The binder, an antibody Fv, covered a largely helical surface of the ribonuclease P protein component from Cytophagales. The patch comprised the charged and nonpolar side chains of the C-terminal helix, together with the end of a neighbouring helix and the loop that follows it.

Target sequence: MKFGFPVTERLKSKKIIQSLFPKGKDAFVYPIKVKYILHPTPSNTPPQVLFTVPKRTFKRAVDRNAIKRLLKEAYRLNKHLLHDEAGSYKIAYIAFVYIAKEKLPFDTIERKTISVFERLKG

Starting Fv: VH: QVQLVQSGAEVKKPGASVKVSCKASGYIFLYYAIHWVRQAPGQGLEWMGRINPKNGGTKYAPRLQDRVTMTRDTSTSTVYMELSSLRSEDTAVYYCARSYVKLPIFEYWGQGTTVTVSS VL: DVVMTQSPLSLPVTLGQPASISCKSSQSLVNDKGYTYLNWFQQRPGQSPRRLIYEVDLQFSGVPDRFSGSGSGTDFTLKISRVEAEDVGVYYCMQILDGIGTFGQGTRLEIK

Predicted complex (target, then binder):
């Protein structure tokens, strides 16, 4: 089982990001909101992922970066739940948005990440 | 499509053992835990235990821990539940159910296996 | 051992009316990390149990919006805002504390 989070899985395309938030599907399990776009058909290409922590909620960059590290780690350890038996993915692009007003512990963030994955199965 | 397909009905005498299988398909077998739950005729559900197929680690209900053994065969994506020293009270439908390892929720259930213990 | 007590055990409901099922634990279900693993299941006649609610109040994908869960500590509730004919069956709460699960006795919902 591979727990890497390589550069190729990091969503950086400005064009895709600009379409993702207004046009993407959403799902929500507090403290995590996701916006996502599906592959037209399931694909061997892993999702490209973005993590955001709103500046209006956490003014200091050090606090936002700490939360982003927790979100990334929760994703890295659990992203294997997103592919099927054949190694195919439904999700092409996904953004995680942290909406809590306080820093939550990693264990909470990890469990809620798994919880939101359950919501994405529908 | 996720499926949990269990072995067929069993009739046993008191004092014997039974081994029920649960074959998983449609997902990565090692990524999820399997729980066992039974239901005596006209009664409610009773949790028996769970196994993590990745490392074979188990946790059993205290009432049953001396009689129940759960194992897996990773080459066939199959989990087994064995209950020994059977009594008439063990007559029940036995279910397997899939759960995330770190979030104990029961997403998918097998069709059930009827075990009848009679003299 | 954690004991889960459901009430009522039998719940006749008029079609289209709300239903409420209580589940009470013998001890707090809040674990050392502050989480509560309290699930609800539906079992229709002759079928395997079916997932409804996880982690007290989160709906599984595909579960109708009329099903909702609430509660904390020792007291938990499943509500159906408008009962439909397909809701007939037995409803179970289930807890997991320290890796050990227990179910409530079940509540039989029937249309009167």

Numbering was sequential along each chain and followed no antibody scheme; binder residues are marked VH or VL, and unmarked residues belong to the target. Initially, CDR-H3 lay along the target helix from E110 to K121, CDR-H1 met H80 to E85, and VL reached from D107 to G122. All structures and outcomes were computed, each verdict resting on how a predicted interface scored and none on an experiment. Each mutant was built from, and compared with, the best design up to that point, termed the reference.

VH G26->A scored level with the starting design, which remained the reference. This CDR-H1 position hydrogen-bonded to target E85 through its backbone both before and after the substitution, so the added methyl group appeared to matter little.

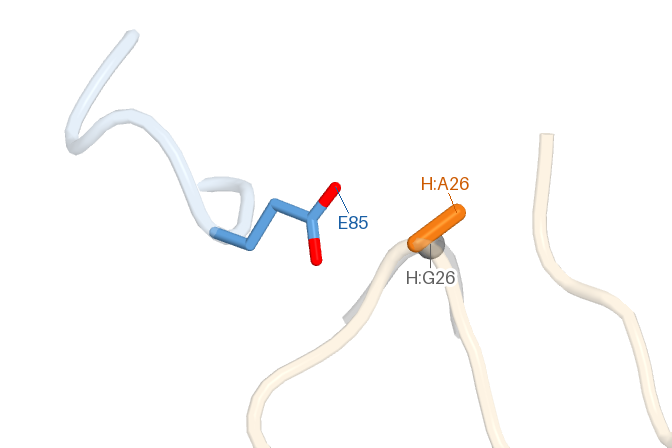
VH G26->A beside target E85, with the old side chain in gray, the new one in orange and the target in blue. Dashes in these pictures mark polar contacts in a single prediction; the text goes by what most predictions agree on, which may be fewer bonds.

The mutant VH Y27->F/VH Y31->K/VL L58->N scored far below the reference. VH Y31 had rested against target M1, H80 and H83, VL L58 against V29, and VH Y27 had grazed E85. The mutant could not be placed reliably on the target. Exchanging aromatic and aliphatic surfaces for polar ones may have cost packing, but no single substitution could be blamed.

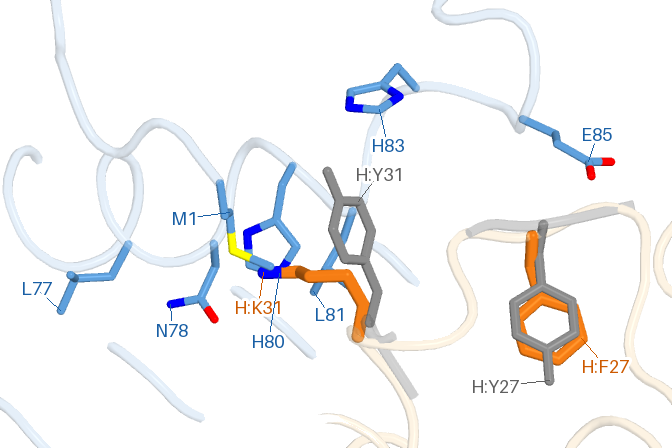
VH Y27->F/VH Y31->K laid onto the reference pose, with target residues including M1, H80, H83 and E85.

On its own, VH K102->R also scored far below the reference. The CDR-H3 lysine had lain against target E110 and formed a salt bridge with it, while its backbone hydrogen-bonded to R111. Arginine preserved the charge, yet no dependable complex was predicted, suggesting that its broader guanidinium group fitted this site poorly.

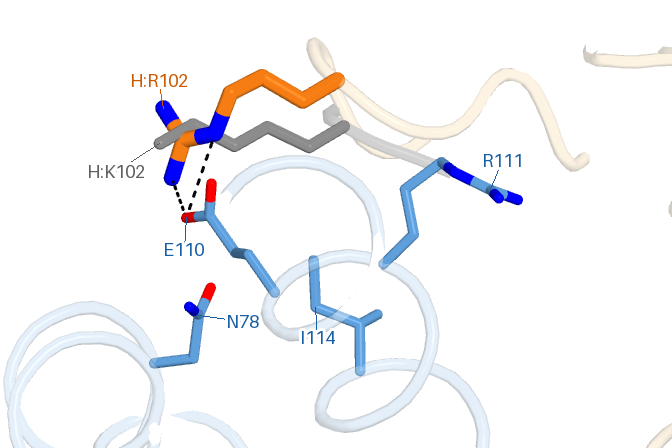
VH K102->R with target N78, E110, R111 and I114.

VH I28->V/VH K54->E/VH E107->Y left the score about unchanged and was not retained. In CDR-H3, tyrosine packed against target E118, removing an acid from beside that acid but also giving up a salt bridge to K121; the effects may have cancelled. VH V28 only brushed the loop at E85 where isoleucine had packed, and VH position 54 stayed marginal to target M1.

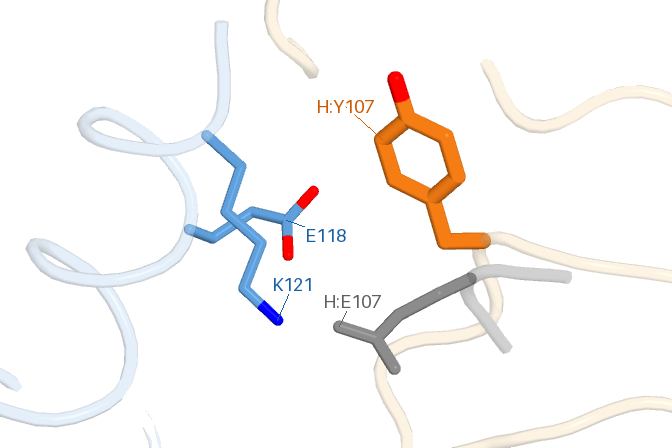
VH E107->Y with target E118 and K121.

The charge reversal VH E107->R scored above the starting design and became the reference. Glutamate had paired with target K121 at the price of sitting close to E118. Arginine instead formed a salt bridge with E118, lay along K121 and hydrogen-bonded to its backbone. The gain probably came from turning a repulsion into an attraction while keeping hold of K121.

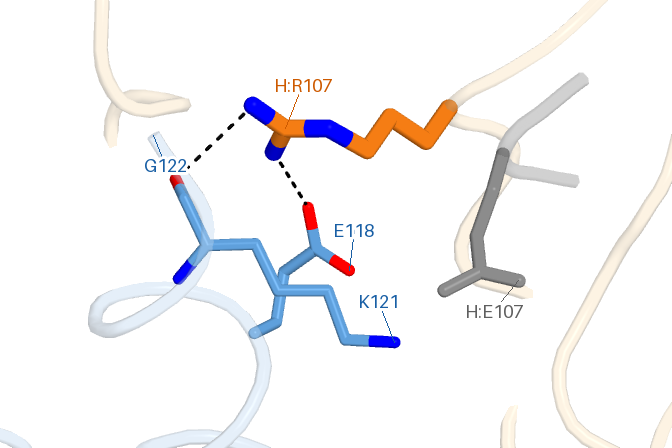
VH E107->R with target E118, K121 and G122.

Combining VH I105->R/VL Y35->W/VL L58->W gave a score far below the new reference. VH I105 had packed against target E118 and VL L58 against V29, while VL Y35 had hydrogen-bonded to D107 and T108 and leaned on R111. Every replacement was larger, so crowding was plausible, although the predicted arrangement was too uncertain to show it.

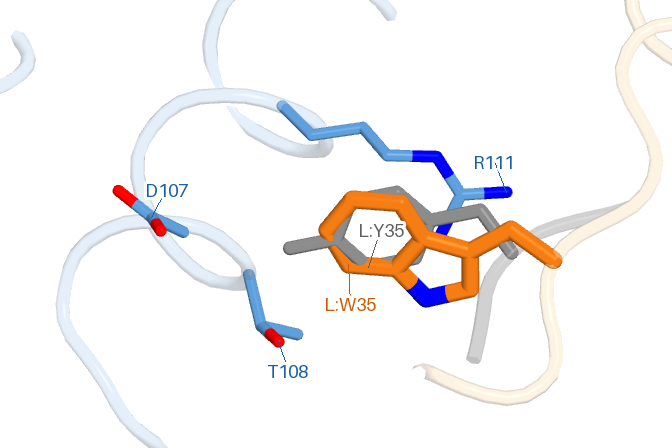
VL Y35->W with target D107, T108 and R111.

VH I28->P/VH R107->K scored below the reference. Lysine kept the salt bridge to target E118 but lacked arginine's packing and backbone hydrogen bond at K121. In CDR-H1, proline contacted D84 and E85, whereas isoleucine had met H83. Either lysine's more limited hydrogen bonding or proline's constraint on the loop could have been responsible, and new VL salt bridges to target D107 and R111 did not compensate.

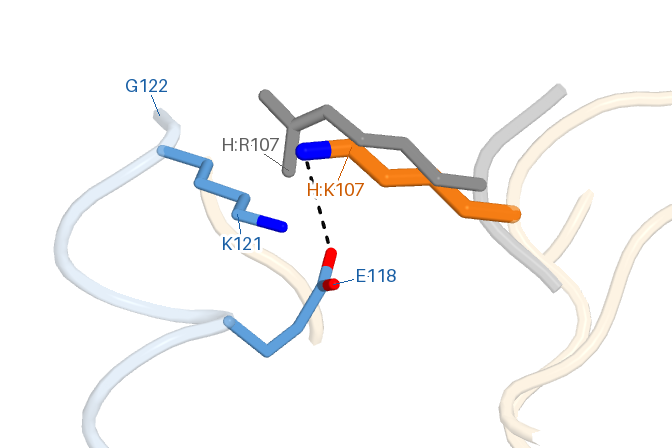
VH R107->K with target E118, K121 and G122.

With VH Y32->L/VH R98->W, the score again fell below the reference. VH Y32 had packed against target L81 and hydrogen-bonded to K121, and VH R98 had sat near the like charge of K121. Neither replacement held a steady target contact. Any relief of repulsion seemed to be outweighed, perhaps by loss of the tyrosine contacts and of hydrogen bonds from VH K102 and VH R107.

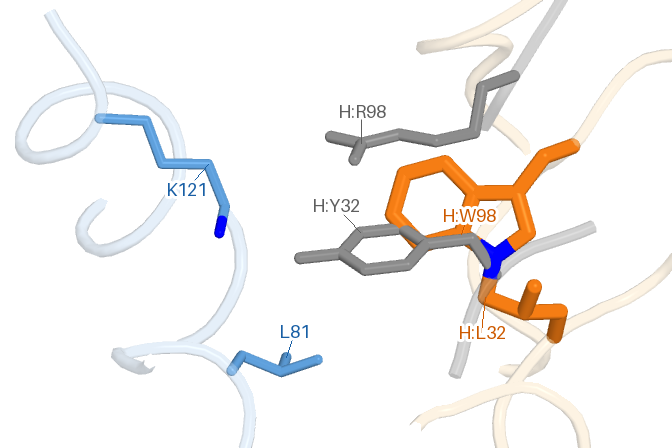
VH Y32->L/VH R98->W with target L81 and K121.

The mutant VH L103->V/VL E55->Q/VL F60->L scored far below the reference. VH L103 had covered target R111 and I114, VL E55 had paired with K112 and hydrogen-bonded to S115, and VL F60 had lain against E118. No trustworthy pose emerged. Trimming nonpolar side chains while neutralizing an acid may have removed too much support along the helix.

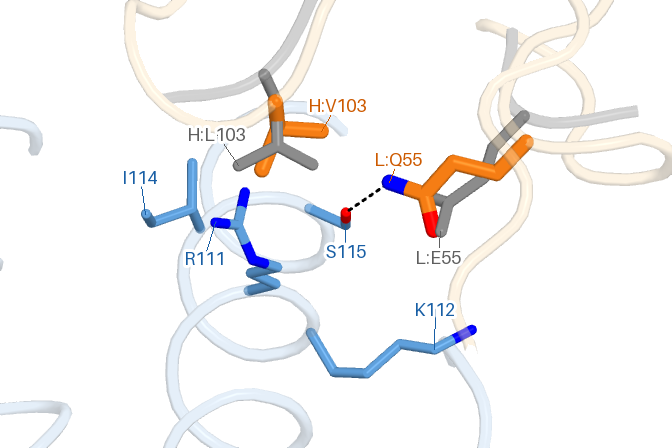
VH L103->V/VL E55->Q with target R111, K112, I114 and S115.

VH Y31->N/VH K54->E/VL Y35->D scored on a par with the reference and was set aside. VH N31 kept contact with target H80 but not M1 or H83, and VH E54 had no steady partner. In CDR-L1, aspartate gave up the hydrogen bonds to D107 and T108, stayed against R111 and gained a salt bridge to K112. That pairing, with another between VL K33 and target D107, may have offset the losses.

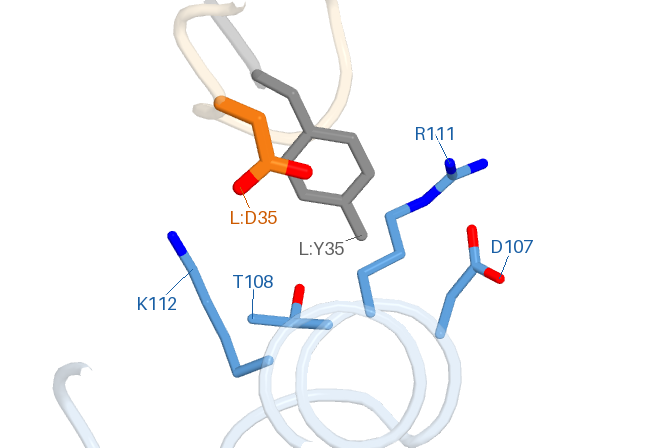
VL Y35->D with target D107, T108, R111 and K112.

Nor did VL Y35->N/VL Y37->F move the score appreciably, so the reference stood. Asparagine still hydrogen-bonded to target D107, although the other contacts of VL Y35 were lost. Phenylalanine packed against R111 where VL Y37 had hydrogen-bonded to it. Neither tyrosine hydroxyl appeared essential in this combination.

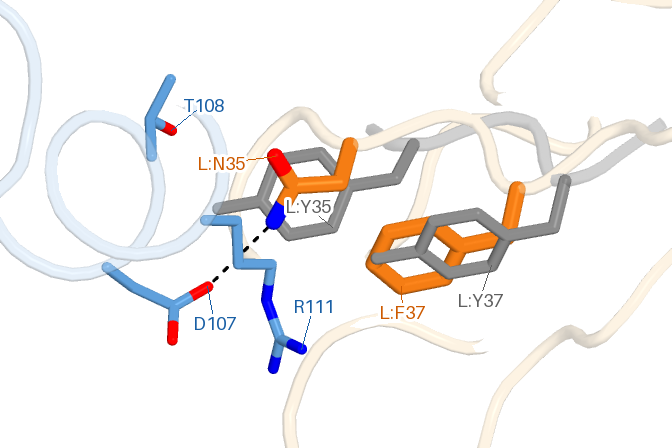
VL Y35->N/VL Y37->F with target D107, T108 and R111.

The score of VH Y31->L/VH Y32->Q/VH I105->K lay far below that of the reference. The CDR-H1 tyrosines had together contacted target M1, H80, L81, H83 and K121, and VH I105 had rested on E118. The prediction did not settle on a credible complex. Loss of the rings and introduction of a charge at a packing position were both possible causes.

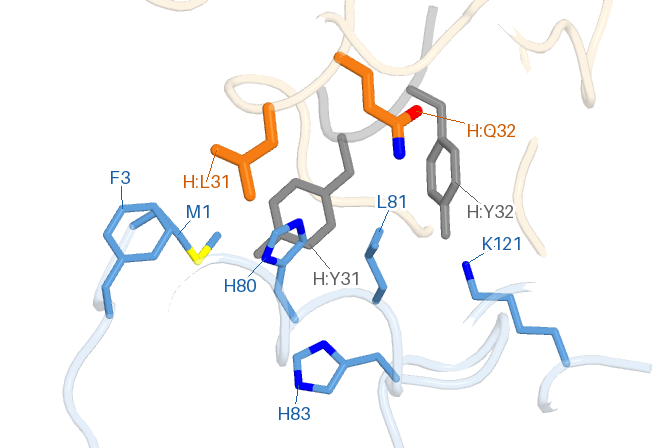
VH Y31->L/VH Y32->Q with target M1, F3, H80, L81, H83 and K121.

VH I28->T/VL L58->I/VL Q59->R scored far above the reference and replaced it. Whereas VH I28 had packed against target H83, threonine made a backbone-to-backbone hydrogen bond with D84, which also gained contacts from VH V2, VH Y27 and VH Y32. In CDR-L2, isoleucine kept the contact with V29 and arginine kept the backbone hydrogen bond to R119. The visible gains thus centred on D84, although this mutant alone could not apportion credit.

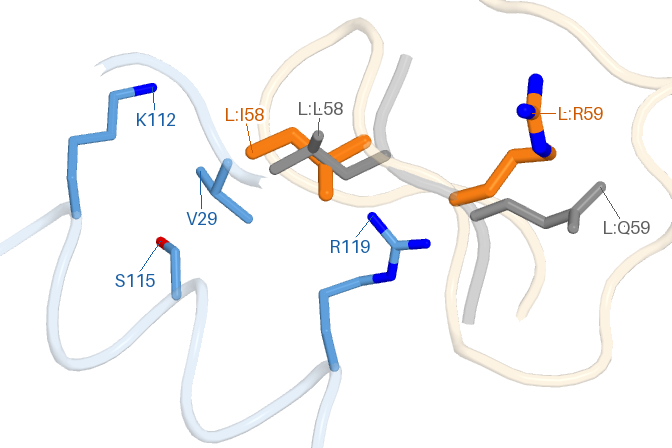
VL L58->I/VL Q59->R with target V29, K112, S115 and R119.

The reversion VH T28->I scored below this reference. Isoleucine returned to target H83, and the backbone hydrogen bond to D84 disappeared along with the neighbouring contacts to that residue. Threonine had therefore contributed in this background, possibly because a smaller, polar side chain let CDR-H1 settle against D84.

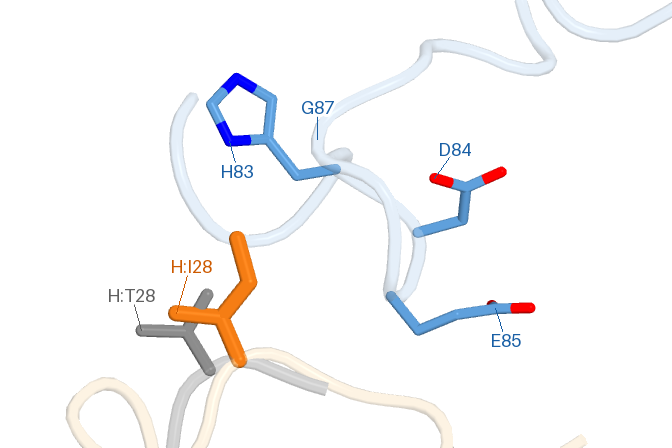
VH T28->I with target H83, D84, E85 and G87.

For VL K33->H/VL E55->W, the score was far below the reference. VL E55 had formed salt bridges with target R111 and K112 and a hydrogen bond with S115; tryptophan instead lay against R111 and I114, and the Fv adopted a different pose. Histidine lost only a glancing contact with D107. Replacing the acid with a bulky ring seemed the likelier cause, but was not tested alone.

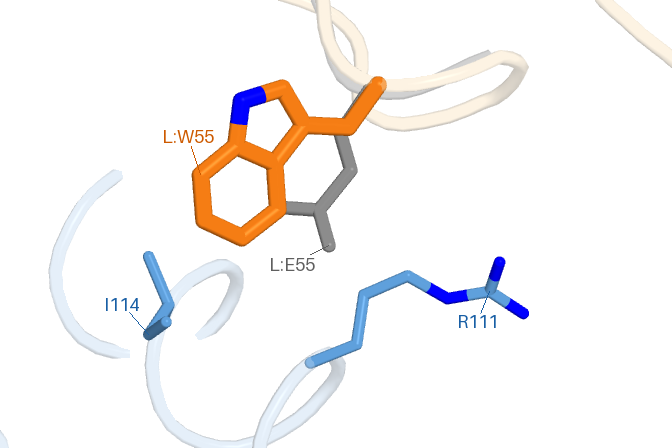
VL E55->W with target R111 and I114, the old binder laid onto the new pose.

VH Y100->N/VL Y35->H likewise scored far below the reference. VH Y100 had spanned both target helices, packing against L81, I114 and E118 and hydrogen-bonding to E118 and K121. Asparagine scarcely reached L81 and I114, and VH contacts with D84 were also lost. VL H35 still engaged D107, T108 and R111. Since VL Y35 had been replaced without penalty in some earlier mutants, loss of the CDR-H3 ring was the more probable explanation.

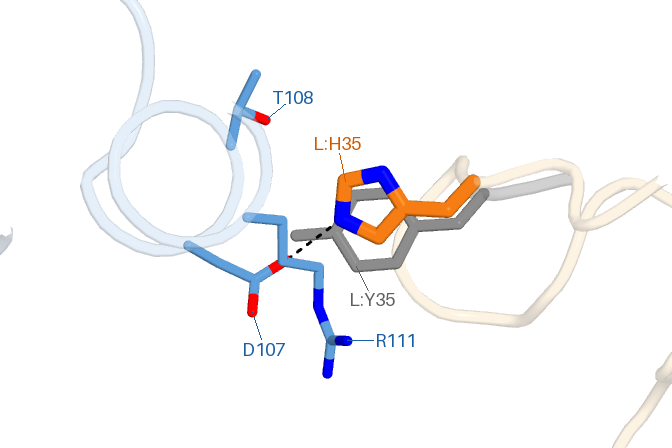
VL Y35->H with target D107, T108 and R111.

The mutant VH G26->V/VH T28->I scored above the reference and was carried forward. Valine made no steady target contact where glycine had skimmed D84 and E85, and isoleucine only brushed that loop, losing the backbone hydrogen bond to D84. Neighbouring contacts shifted away from D84: VH Q3 and VH S25 engaged target E85, and VH Y27 met A86. Because VH T28->I alone had scored below the same reference, valine appeared to supply the gain indirectly, perhaps by restricting the backbone at the start of CDR-H1. Alanine had shown no such benefit in the starting design.

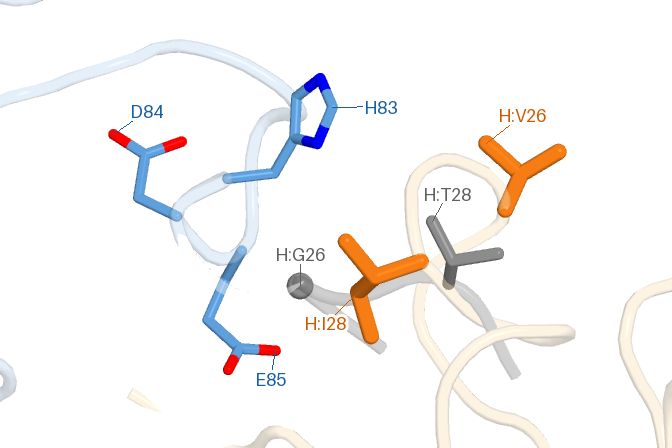
VH G26->V/VH T28->I with target H83, D84 and E85.

This mutant was the best design overall. It differed from the starting Fv by VH G26->V/VH E107->R/VL L58->I/VL Q59->R, scored far above it and had a confidently predicted interface.

Final Fv: VH: QVQLVQSGAEVKKPGASVKVSCKASVYIFLYYAIHWVRQAPGQGLEWMGRINPKNGGTKYAPRLQDRVTMTRDTSTSTVYMELSSLRSEDTAVYYCARSYVKLPIFRYWGQGTTVTVSS VL: DVVMTQSPLSLPVTLGQPASISCKSSQSLVNDKGYTYLNWFQQRPGQSPRRLIYEVDIRFSGVPDRFSGSGSGTDFTLKISRVEAEDVGVYYCMQILDGIGTFGQGTRLEIK

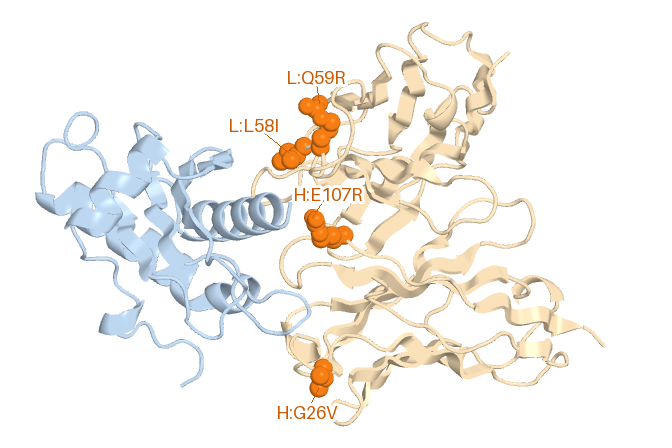
The whole final complex, with the target in pale blue, the binder in pale orange and side chains that differ from the start as orange spheres.

Taken together, the predictions favored a binder that laid nonpolar side chains over target L81, I114 and the stem of E118 while matching the surrounding charges. CDR-H3 carried the centre, with a large aromatic at VH 100, lysine at VH 102 facing E110, aliphatic residues at VH 103 and VH 105, and arginine at VH 107 reaching both E118 and the target's C-terminal backbone. Tyrosine at VH 32, an acid at VL 55 facing R111 and K112, and an aromatic at VL 60 flanked it. Of these preferences, only those at VH 102 and VH 107 were isolated by single substitutions; the others were inferred from contacts and combined mutants.

At the target loop around D84 and E85, the predictions favored either threonine at VH 28 alongside glycine at VH 26 or, better, isoleucine at VH 28 alongside valine at VH 26, apparently through loop placement. VH 31 and VL 35 accepted smaller polar residues in some combinations, and VL 37 accepted phenylalanine. The predictions disfavored an acid beside target E118 and arginine at VH 102, as well as combinations that shrank the central packing residues, put a positive charge at VH 105 or removed the acid at VL 55.